# Mutating a minibinder against a Streptomyces gas vesicle protein

The target is a GvpL/GvpF family gas vesicle protein from an unclassified Streptomyces, and the sequence used here may be a single domain of it. The binding site lies on helices that present a mixture of nonpolar, small polar and charged side chains.

Target sequence: MRTVSREEDRADRAGTVYTYALTLKDHPLRLDGLSGVGAPPAPLRTVPAGPLYAVVSDVSEVPHPTERDIGAHHDVQQRLMEGGVALPLRFGAAALDDDAVRSAVEEHADDYAERLRELDGCVEYSLKAAQEAGQPDDHVRDGEADSEAGSRPGELGAQDAQPRLEAVASGVTEAFRPFTQEVKPGAPSAGDFLSVSFLVSSDQDELFIASEMSLAHQMGEDFDFRLHGPLPPYSFT

Starting binder, a 74-residue minibinder: MKVELTEKEREIVEKLFEKDFGLDPKDPKNYEEYLYQAKLIKYLLTSDKPLEEKERIIRFFRPNIYEEAKKYIN

A model of the two together, with the target as the first chain:
Amino acid sequence: MRTVSREEDRADRAGTVYTYALTLKDHPLRLDGLSGVGAPPAPLRTVPAGPLYAVVSDVSEVPHPTERDIGAHHDVQQRLMEGGVALPLRFGAAALDDDAVRSAVEEHADDYAERLRELDGCVEYSLKAAQEAGQPDDHVRDGEADSEAGSRPGELGAQDAQPRLEAVASGVTEAFRPFTQEVKPGAPSAGDFLSVSFLVSSDQDELFIASEMSLAHQMGEDFDFRLHGPLPPYSFT
Amino acid sequence: MKVELTEKEREIVEKLFEKDFGLDPKDPKNYEEYLYQAKLIKYLLTSDKPLEEKERIIRFFRPNIYEEAKKYIN
Repeated sequence: MRTVSREEDRADRAGTVYTYALTLKDHPLRLDGLSGVGAPPAPLRTVPAGPLYAVVSDVSEVPHPTERDIGAHHDVQQRLMEGGVALPLRFGAAALDDDAVRSAVEEHADDYAERLRELDGCVEYSLKAAQEAGQPDDHVRDGEADSEAGSRPGELGAQDAQPRLEAVASGVTEAFRPFTQEVKPGAPSAGDFLSVSFLVSSDQDELFIASEMSLAHQMGEDFDFRLHGPLPPYSFT
Repeated sequence: MKVELTEKEREIVEKLFEKDFGLDPKDPKNYEEYLYQAKLIKYLLTSDKPLEEKERIIRFFRPNIYEEAKKYIN
């Protein structure tokens, strides 16, 4: 005898409440005009969980990571983080119902609330630097090409510059530490030797900016420092 | 941005700003940079952070005024 496999399929389905992010209950939420994952795109709503809201959608199944649904997930998180502090969750976080969401969030609610409070009133700055672009060929080519046939100036110049640039990057990053709450080094893009994000509380923002102005003044003939911000603390969630 | 300075603090800030940047602190074109630098110097003069930390800040960010600034921080 064969049982109805549709009941087994329902029992094997992933959860039906899809979770995007957590917020404190005083978050403005400002979700107007935005839809979530799914086909058709699911409406957004909240589930209260202790001191937090979970921002969620009802879905018939957990979506696969398509470009459209990854984009929708990210857009919800971005809107929330622009309006206030939020903890973004990984793509695919889902539960069977609102009680399951509440239980999962409440299990760690103190840690989540603590992180949200640490981020509250903070902004992010991204600092990038490159060597000043005006003269890359001059110091590589000058004497070696005319006297010796076997020399490869570019390779030697790159090797000689790497330890100096690493020391500058480390020194700059460390020098900003007194004005920051957290620091997150990143991998520099091509042409850059420094890429770092700083979490800066609002009461130190002006000191951080003053220090960056000093850095640009002191070192700007040798290095092109570029500061972006203030931003929501995307790198620190 | 606003910064409150005593007369003594203002004299120190203006002296250090002109020495480091070579800019006239009373020229309106320099006002924004002056206010940020005034805030940083006020912090160094009045903060209860360890002297060693304040000296590291000046040495790294404002080396041209390091010896002069050391006369005023504690």

All structures and binding effects described here come from computation rather than measurement.

In the starting model, the binder's helix 1 reaches target His217, and its helix 2 runs along the target from Glu206 to Ser214, also touching Phe179. Binder helix 3 covers a largely nonpolar patch that includes target Ala175, Phe176 and Leu215, and the loop after it meets target Gln218. Each step mutates the running best and is judged against it.

## The loop after helix 3 and the contact from helix 1

Step 1 is p.Pro63Gln/p.Asn64His, a variant to drop: it is predicted to bind the target far worse. Beforehand, binder Pro63 rests against target Gln218, which binder Asn64 only grazes. The variant cannot be placed reliably on the target, so there are no new contacts to inspect, and the loss cannot be divided between the mutations.

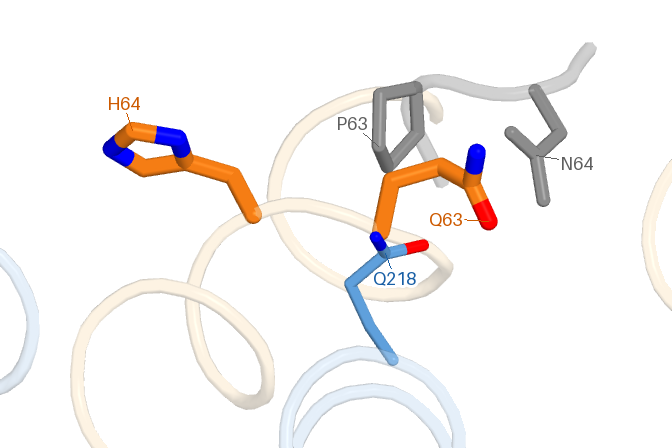
Close-up of p.Pro63Gln/p.Asn64His near target Gln218, with the variant laid onto the earlier pose, old side chains in gray, new ones in orange and the target in blue. Each close-up shows one of several predicted models, with close polar atoms joined by dashes; a bond that most other predictions lack is treated as absent in the text.

Step 2 is p.Pro63Asp. With it in place, predicted binding falls sharply. The proline that lay against target Gln218 becomes a charged residue, and no dependable complex emerges. Proline restricts the backbone, so it may hold this loop in shape as well as supplying a contact.

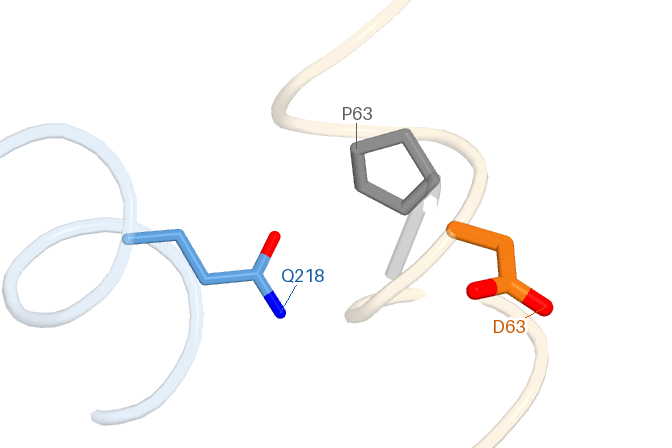
Close-up of p.Pro63Asp with target Gln218.

In step 3, p.Tyr43Trp/p.Pro63Thr is predicted to impair binding severely. Binder Tyr43 starts against target Phe179 and Leu207, and Pro63 against Gln218, but the variant's placement is uncertain. Tryptophan could be too bulky here, although losing the proline may be explanation enough, since glutamine, aspartate and threonine at position 63 all accompany large losses.

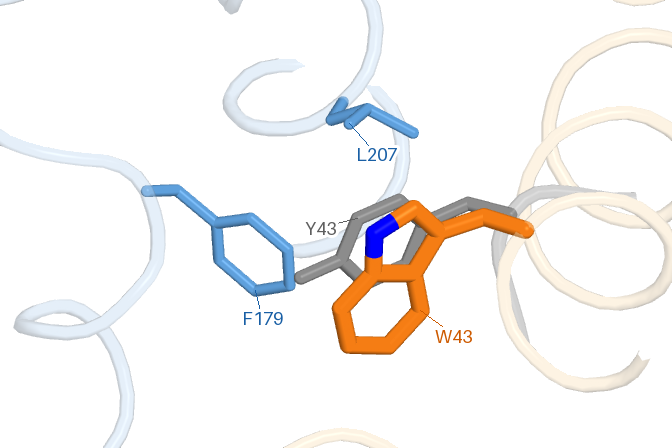
The p.Tyr43Trp mutation, overlaid on the earlier pose beside target Phe179 and Leu207.

Step 4 gives the p.Phe21Ser variant, which is dropped for much weaker computed binding. In helix 1, binder Phe21 leans on target His217, whereas the serine variant has no trustworthy bound arrangement. A small hydroxyl side chain probably cannot replace the broad surface that a phenyl ring offers to histidine. The starting design remains the running best.

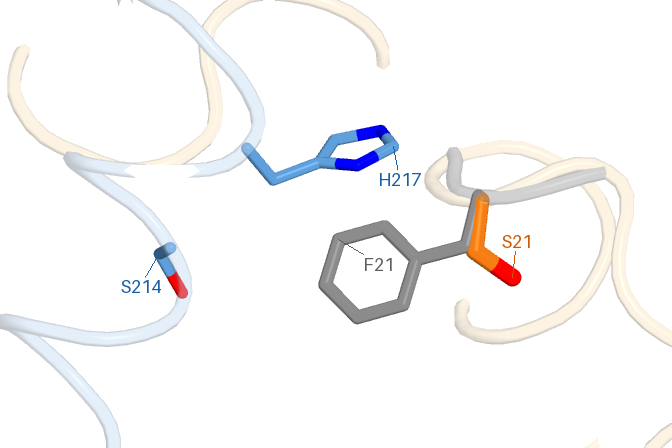
The p.Phe21Ser mutation, overlaid on the earlier pose beside target Ser214 and His217.

## Helix 2 and the target helix it faces

Step 5 is p.Leu40Phe/p.Arg62Leu. With this pair in place, modelled binding rises, and the variant becomes the running best. Binder Leu40 touches target Phe179 and Ala210; Phe40 keeps both and reaches Ser211. Binder position 62 only brushes target Ser214, as either arginine or leucine.

Elsewhere, binder Phe21 gains contact with target Ser214, and binder Glu33 now touches and hydrogen-bonds to target His217. Binder Ile57 and Phe61 lose target Pro178 and Ser214, respectively. The larger ring at position 40 plausibly fills the interface better, but neither mutation is tested alone.

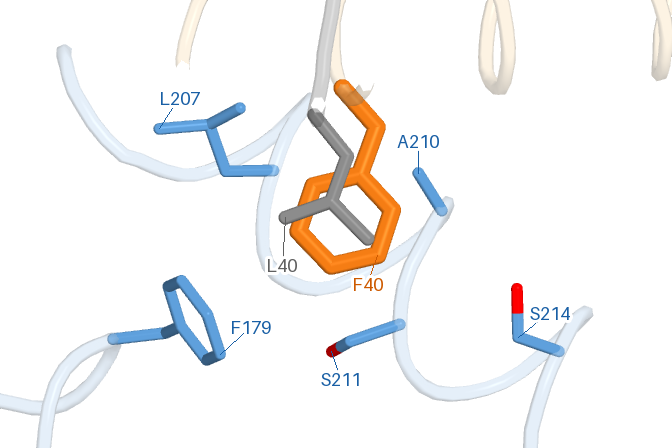
Close-up of p.Leu40Phe with target Phe179, Leu207, Ala210, Ser211 and Ser214.

In step 6, p.Glu33Lys is expected to impair binding greatly and is discarded. Binder Glu33 lies against target Met213 and His217, with a hydrogen bond to the histidine. The lysine variant finds no convincing position on the target. A carboxylate can accept a hydrogen bond and a charged lysine cannot, which suggests that this version of the interface depends on that bond.

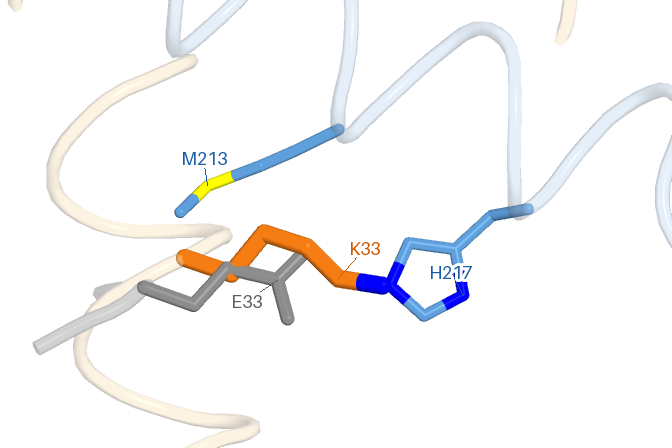
The p.Glu33Lys mutation, overlaid on the earlier pose beside target Met213 and His217.

Step 7 gives the p.Gln37Phe variant, a keeper that is predicted to bind better. Binder Gln37 hydrogen-bonds to target Ser214 and the backbone of Ala210, yet Phe37 makes no lasting target contact. Around it, binder Phe40 extends to target Leu207 and Ser214, and binder Asp20 picks up a backbone hydrogen bond with target His217. Binder Phe21 leaves Ser214, and binder Glu33 lets go of His217 entirely. The benefit may therefore be indirect, with closer packing around Phe40 outweighing the lost hydrogen bonds.

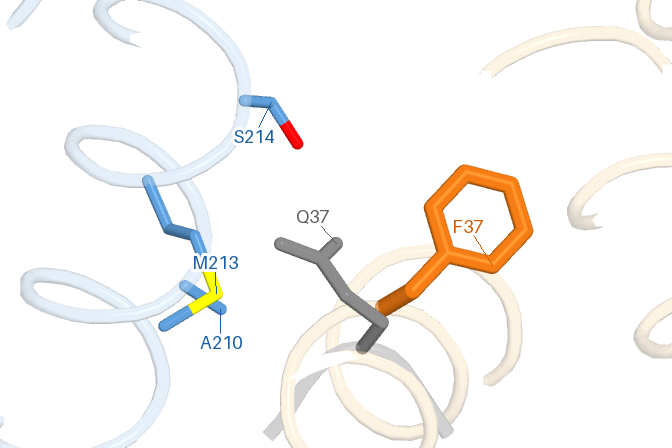
Close-up of p.Gln37Phe with target Ala210, Met213 and Ser214.

Step 8 applies p.Glu33Lys to the new running best. With lysine in place, predicted binding rises, and the mutation is carried forward. Both side chains touch only target Met213, so the contacts do not explain the gain. They do suggest why the penalty of step 6 has gone: Glu33 no longer has a bond to target His217 to lose. The same mutation can have opposite effects in designs that differ by a single residue.

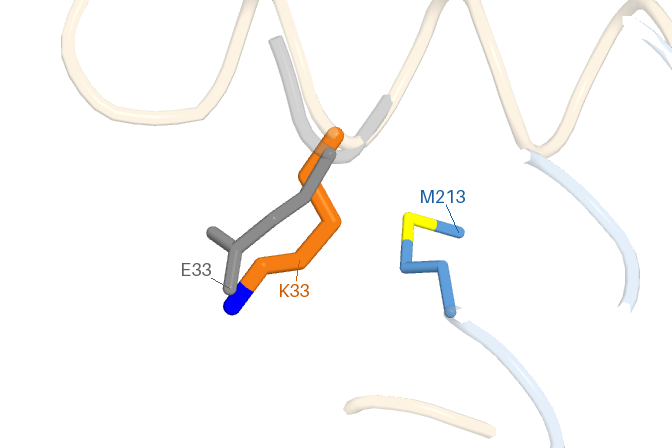
Close-up of p.Glu33Lys with target Met213.

In step 9, p.Asp20Gly/p.Phe40Arg is computed to impair binding badly and is rejected. In the running best, binder Asp20 has its backbone hydrogen bond with target His217, and binder Phe40 sits among target Phe179, Leu207, Ala210, Ser211 and Ser214. The variant yields no reliable complex. Arginine would probably bury a charge with no partner, and glycine may loosen helix 1; either could be responsible.

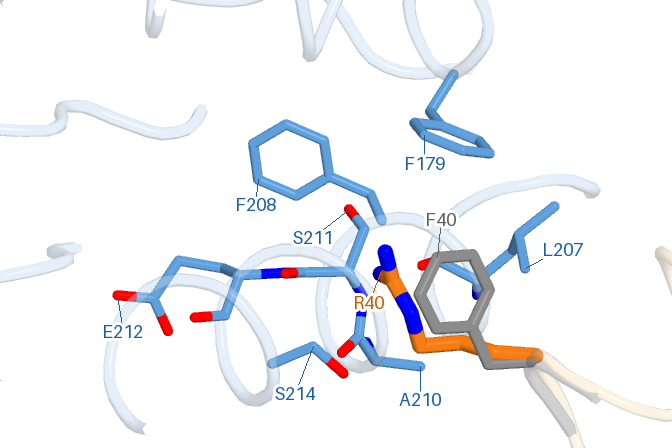
The p.Phe40Arg mutation, overlaid on the earlier pose among target residues including Phe179, Leu207, Ala210, Ser211 and Ser214.

## Helix 3, helix 2 and their surroundings

Step 10 gives the p.Lys39Phe/p.Phe60Leu variant, which is dropped because its modelled binding is far worse. Binder Lys39 forms a salt bridge with target Glu206; Phe39 touches Glu206 and Leu207 but cannot pair with the charge. Binder Tyr36 also loses Glu206. In helix 3, binder Phe60 covers target Gly171, Val172, Ala175 and Leu215, whereas Leu60 retains only Ala175 and makes a backbone hydrogen bond with Gln218. The broken salt bridge is a plausible cause, though its effect cannot be separated from the change at position 60.

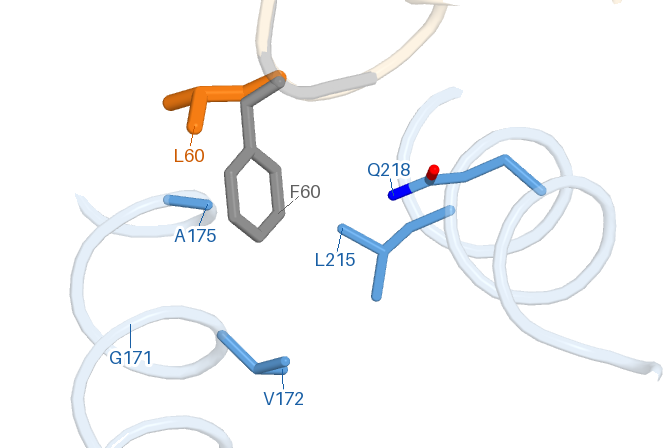
Close-up of p.Phe60Leu with target Gly171, Val172, Ala175, Leu215 and Gln218.

Step 11 is p.Tyr31Arg/p.Lys49Glu. With both in place, computed binding rises, and they join the running best. Neither binder position, 31 in helix 2 or 49 in a loop, touches the target consistently before or after. Binder Phe40 loses its contact with target Leu207, and nothing in these contacts accounts for the improvement.

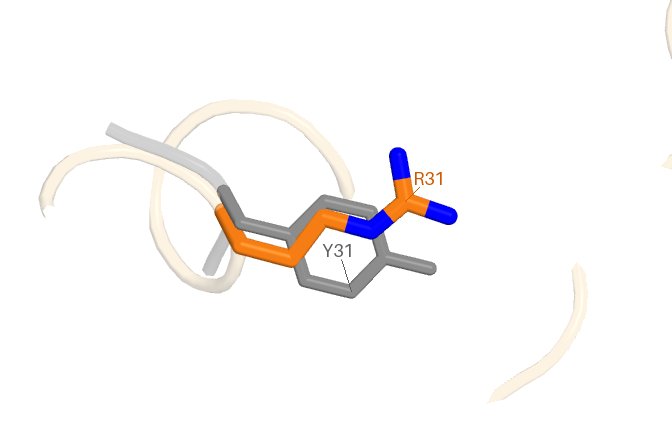
Close-up of p.Tyr31Arg, with no target residue near enough to be drawn.

In step 12, p.Phe60Pro is predicted to impair binding greatly and is set aside. Binder Phe60 spans target Gly171, Val172, Ala175 and Leu215, and by now has a backbone hydrogen bond with Gln218. Pro60 touches only Ala175. Binder Phe61 gains packing and a backbone hydrogen bond with target Ser214, but binder Phe40 loses target Ala210 and Ser214, and binder Phe21 loses target Met213. Proline lacks a backbone amide hydrogen and may distort helix 3, shifting the wider interface.

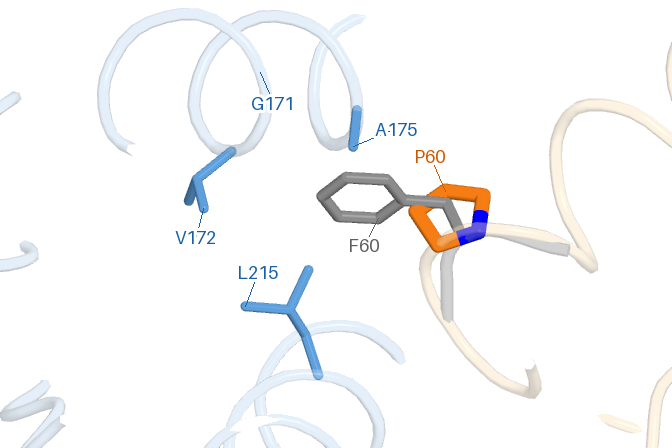
Close-up of p.Phe60Pro with target Gly171, Val172, Ala175 and Leu215.

Step 13 gives the p.Gly22Asp/p.Phe60Val variant, with no real gain or loss in predicted binding, so the running best stays. Binder loop position 22 makes no persistent target contact either way. Val60 gives up the ring's packing but keeps the backbone hydrogen bond with target Gln218, while binder Phe40 regains target Leu207. Unless Asp22 compensates, the ring appears dispensable, which argues against blaming steps 10 and 12 solely on lost packing at position 60.

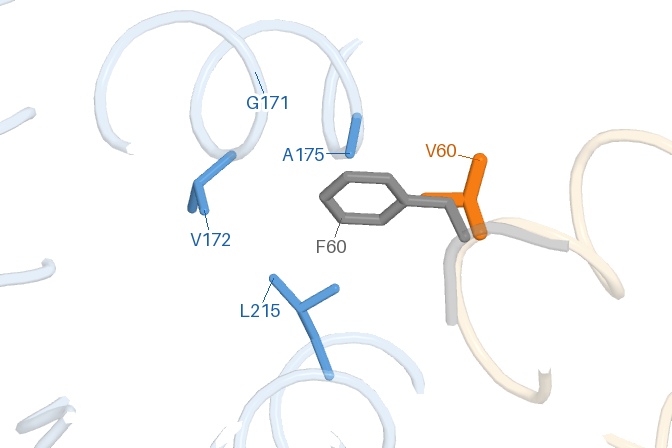
Close-up of p.Phe60Val with target Gly171, Val172, Ala175 and Leu215.

Step 14 is p.Tyr43Arg/p.Phe61Glu. With these in place, expected binding falls steeply, and neither is kept. Before the change, binder Tyr43 contacts target Phe179 and Leu207, while binder Phe61 nestles among target Ala175, Phe176, Phe179, Ser211 and Leu215. Afterwards the binder has no well-defined placement. Charged side chains probably suit this greasy surface poorly, though each mutation's share is unknown.

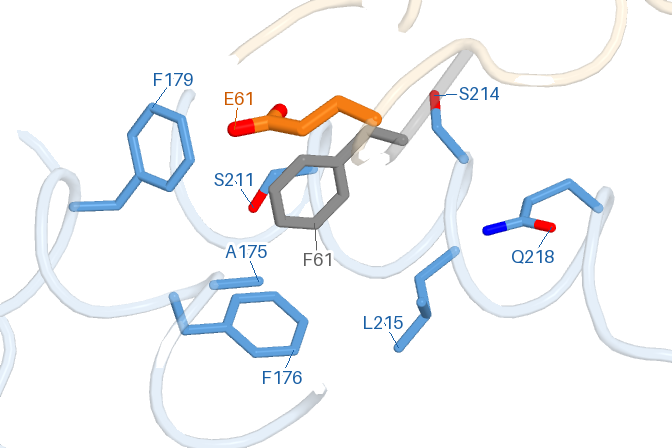
The p.Phe61Glu mutation, overlaid on the earlier pose among target residues including Ala175, Phe176, Phe179, Ser211 and Leu215.

In step 15, p.Tyr36Ser is predicted to impair binding and is not retained. Binder Tyr36 stretches across target Glu206, Ile209, Ala210 and Met213. Ser36 reaches only Ala210 and Met213, and binder Phe40 loses Ala210. Serine seems too short to cover this stretch of the target helix.

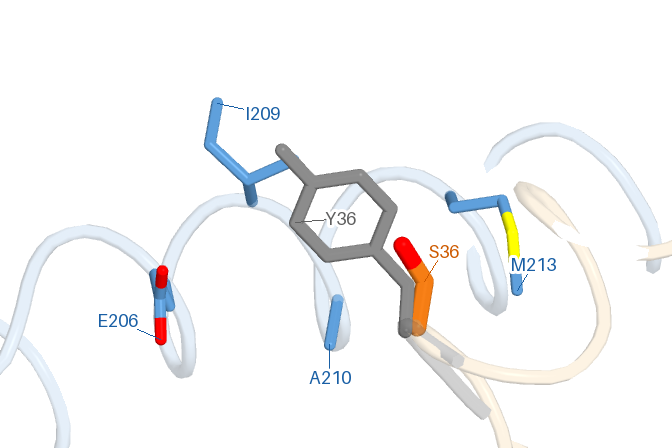
Close-up of p.Tyr36Ser with target Glu206, Ile209, Ala210 and Met213.

## The interface as a whole

The overall best is the design from step 11, carrying p.Tyr31Arg/p.Glu33Lys/p.Gln37Phe/p.Leu40Phe/p.Lys49Glu/p.Arg62Leu. It is predicted to bind far better than the starting design, and its interface is modelled with confidence.

Final binder sequence: MKVELTEKEREIVEKLFEKDFGLDPKDPKNREKYLYFAKFIKYLLTSDEPLEEKERIIRFFLPNIYEEAKKYIN

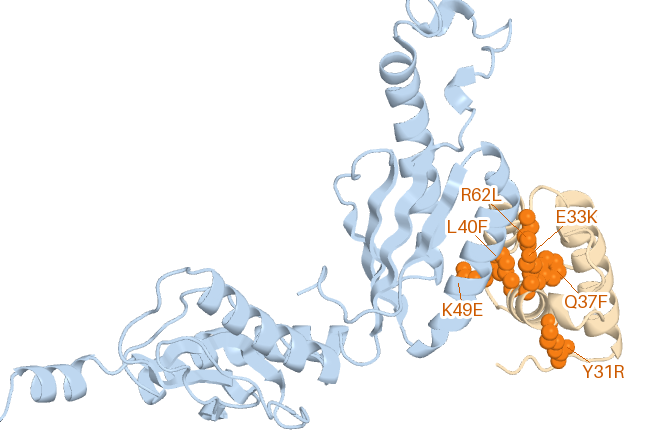
The whole final complex, with the target in pale blue, the binder in pale orange and side chains that differ from the start as orange spheres.

The predictions favor a binder with an aromatic centre, in which Phe40, Tyr43 and Phe61, joined by aliphatic Ile57, gather around target Phe179 and its neighbours. They also favor large rings at binder Tyr36, along target Glu206 to Met213, and at binder Phe21, against target Met213 and His217. At the edges, they support keeping binder Pro63 beside target Gln218 and, less certainly, the positive charge of binder Lys39 opposite target Glu206.

Phenylalanine is preferred to glutamine at binder position 37 despite making no direct, lasting contact, and lysine is favored at position 33 only once that change is present. Position 60 appears to tolerate valine, at least alongside Asp22, but not proline. The predictions weigh against replacing Pro63, shrinking Phe21 or Tyr36 to serine and, on the evidence of paired mutations, putting charges into the aromatic centre.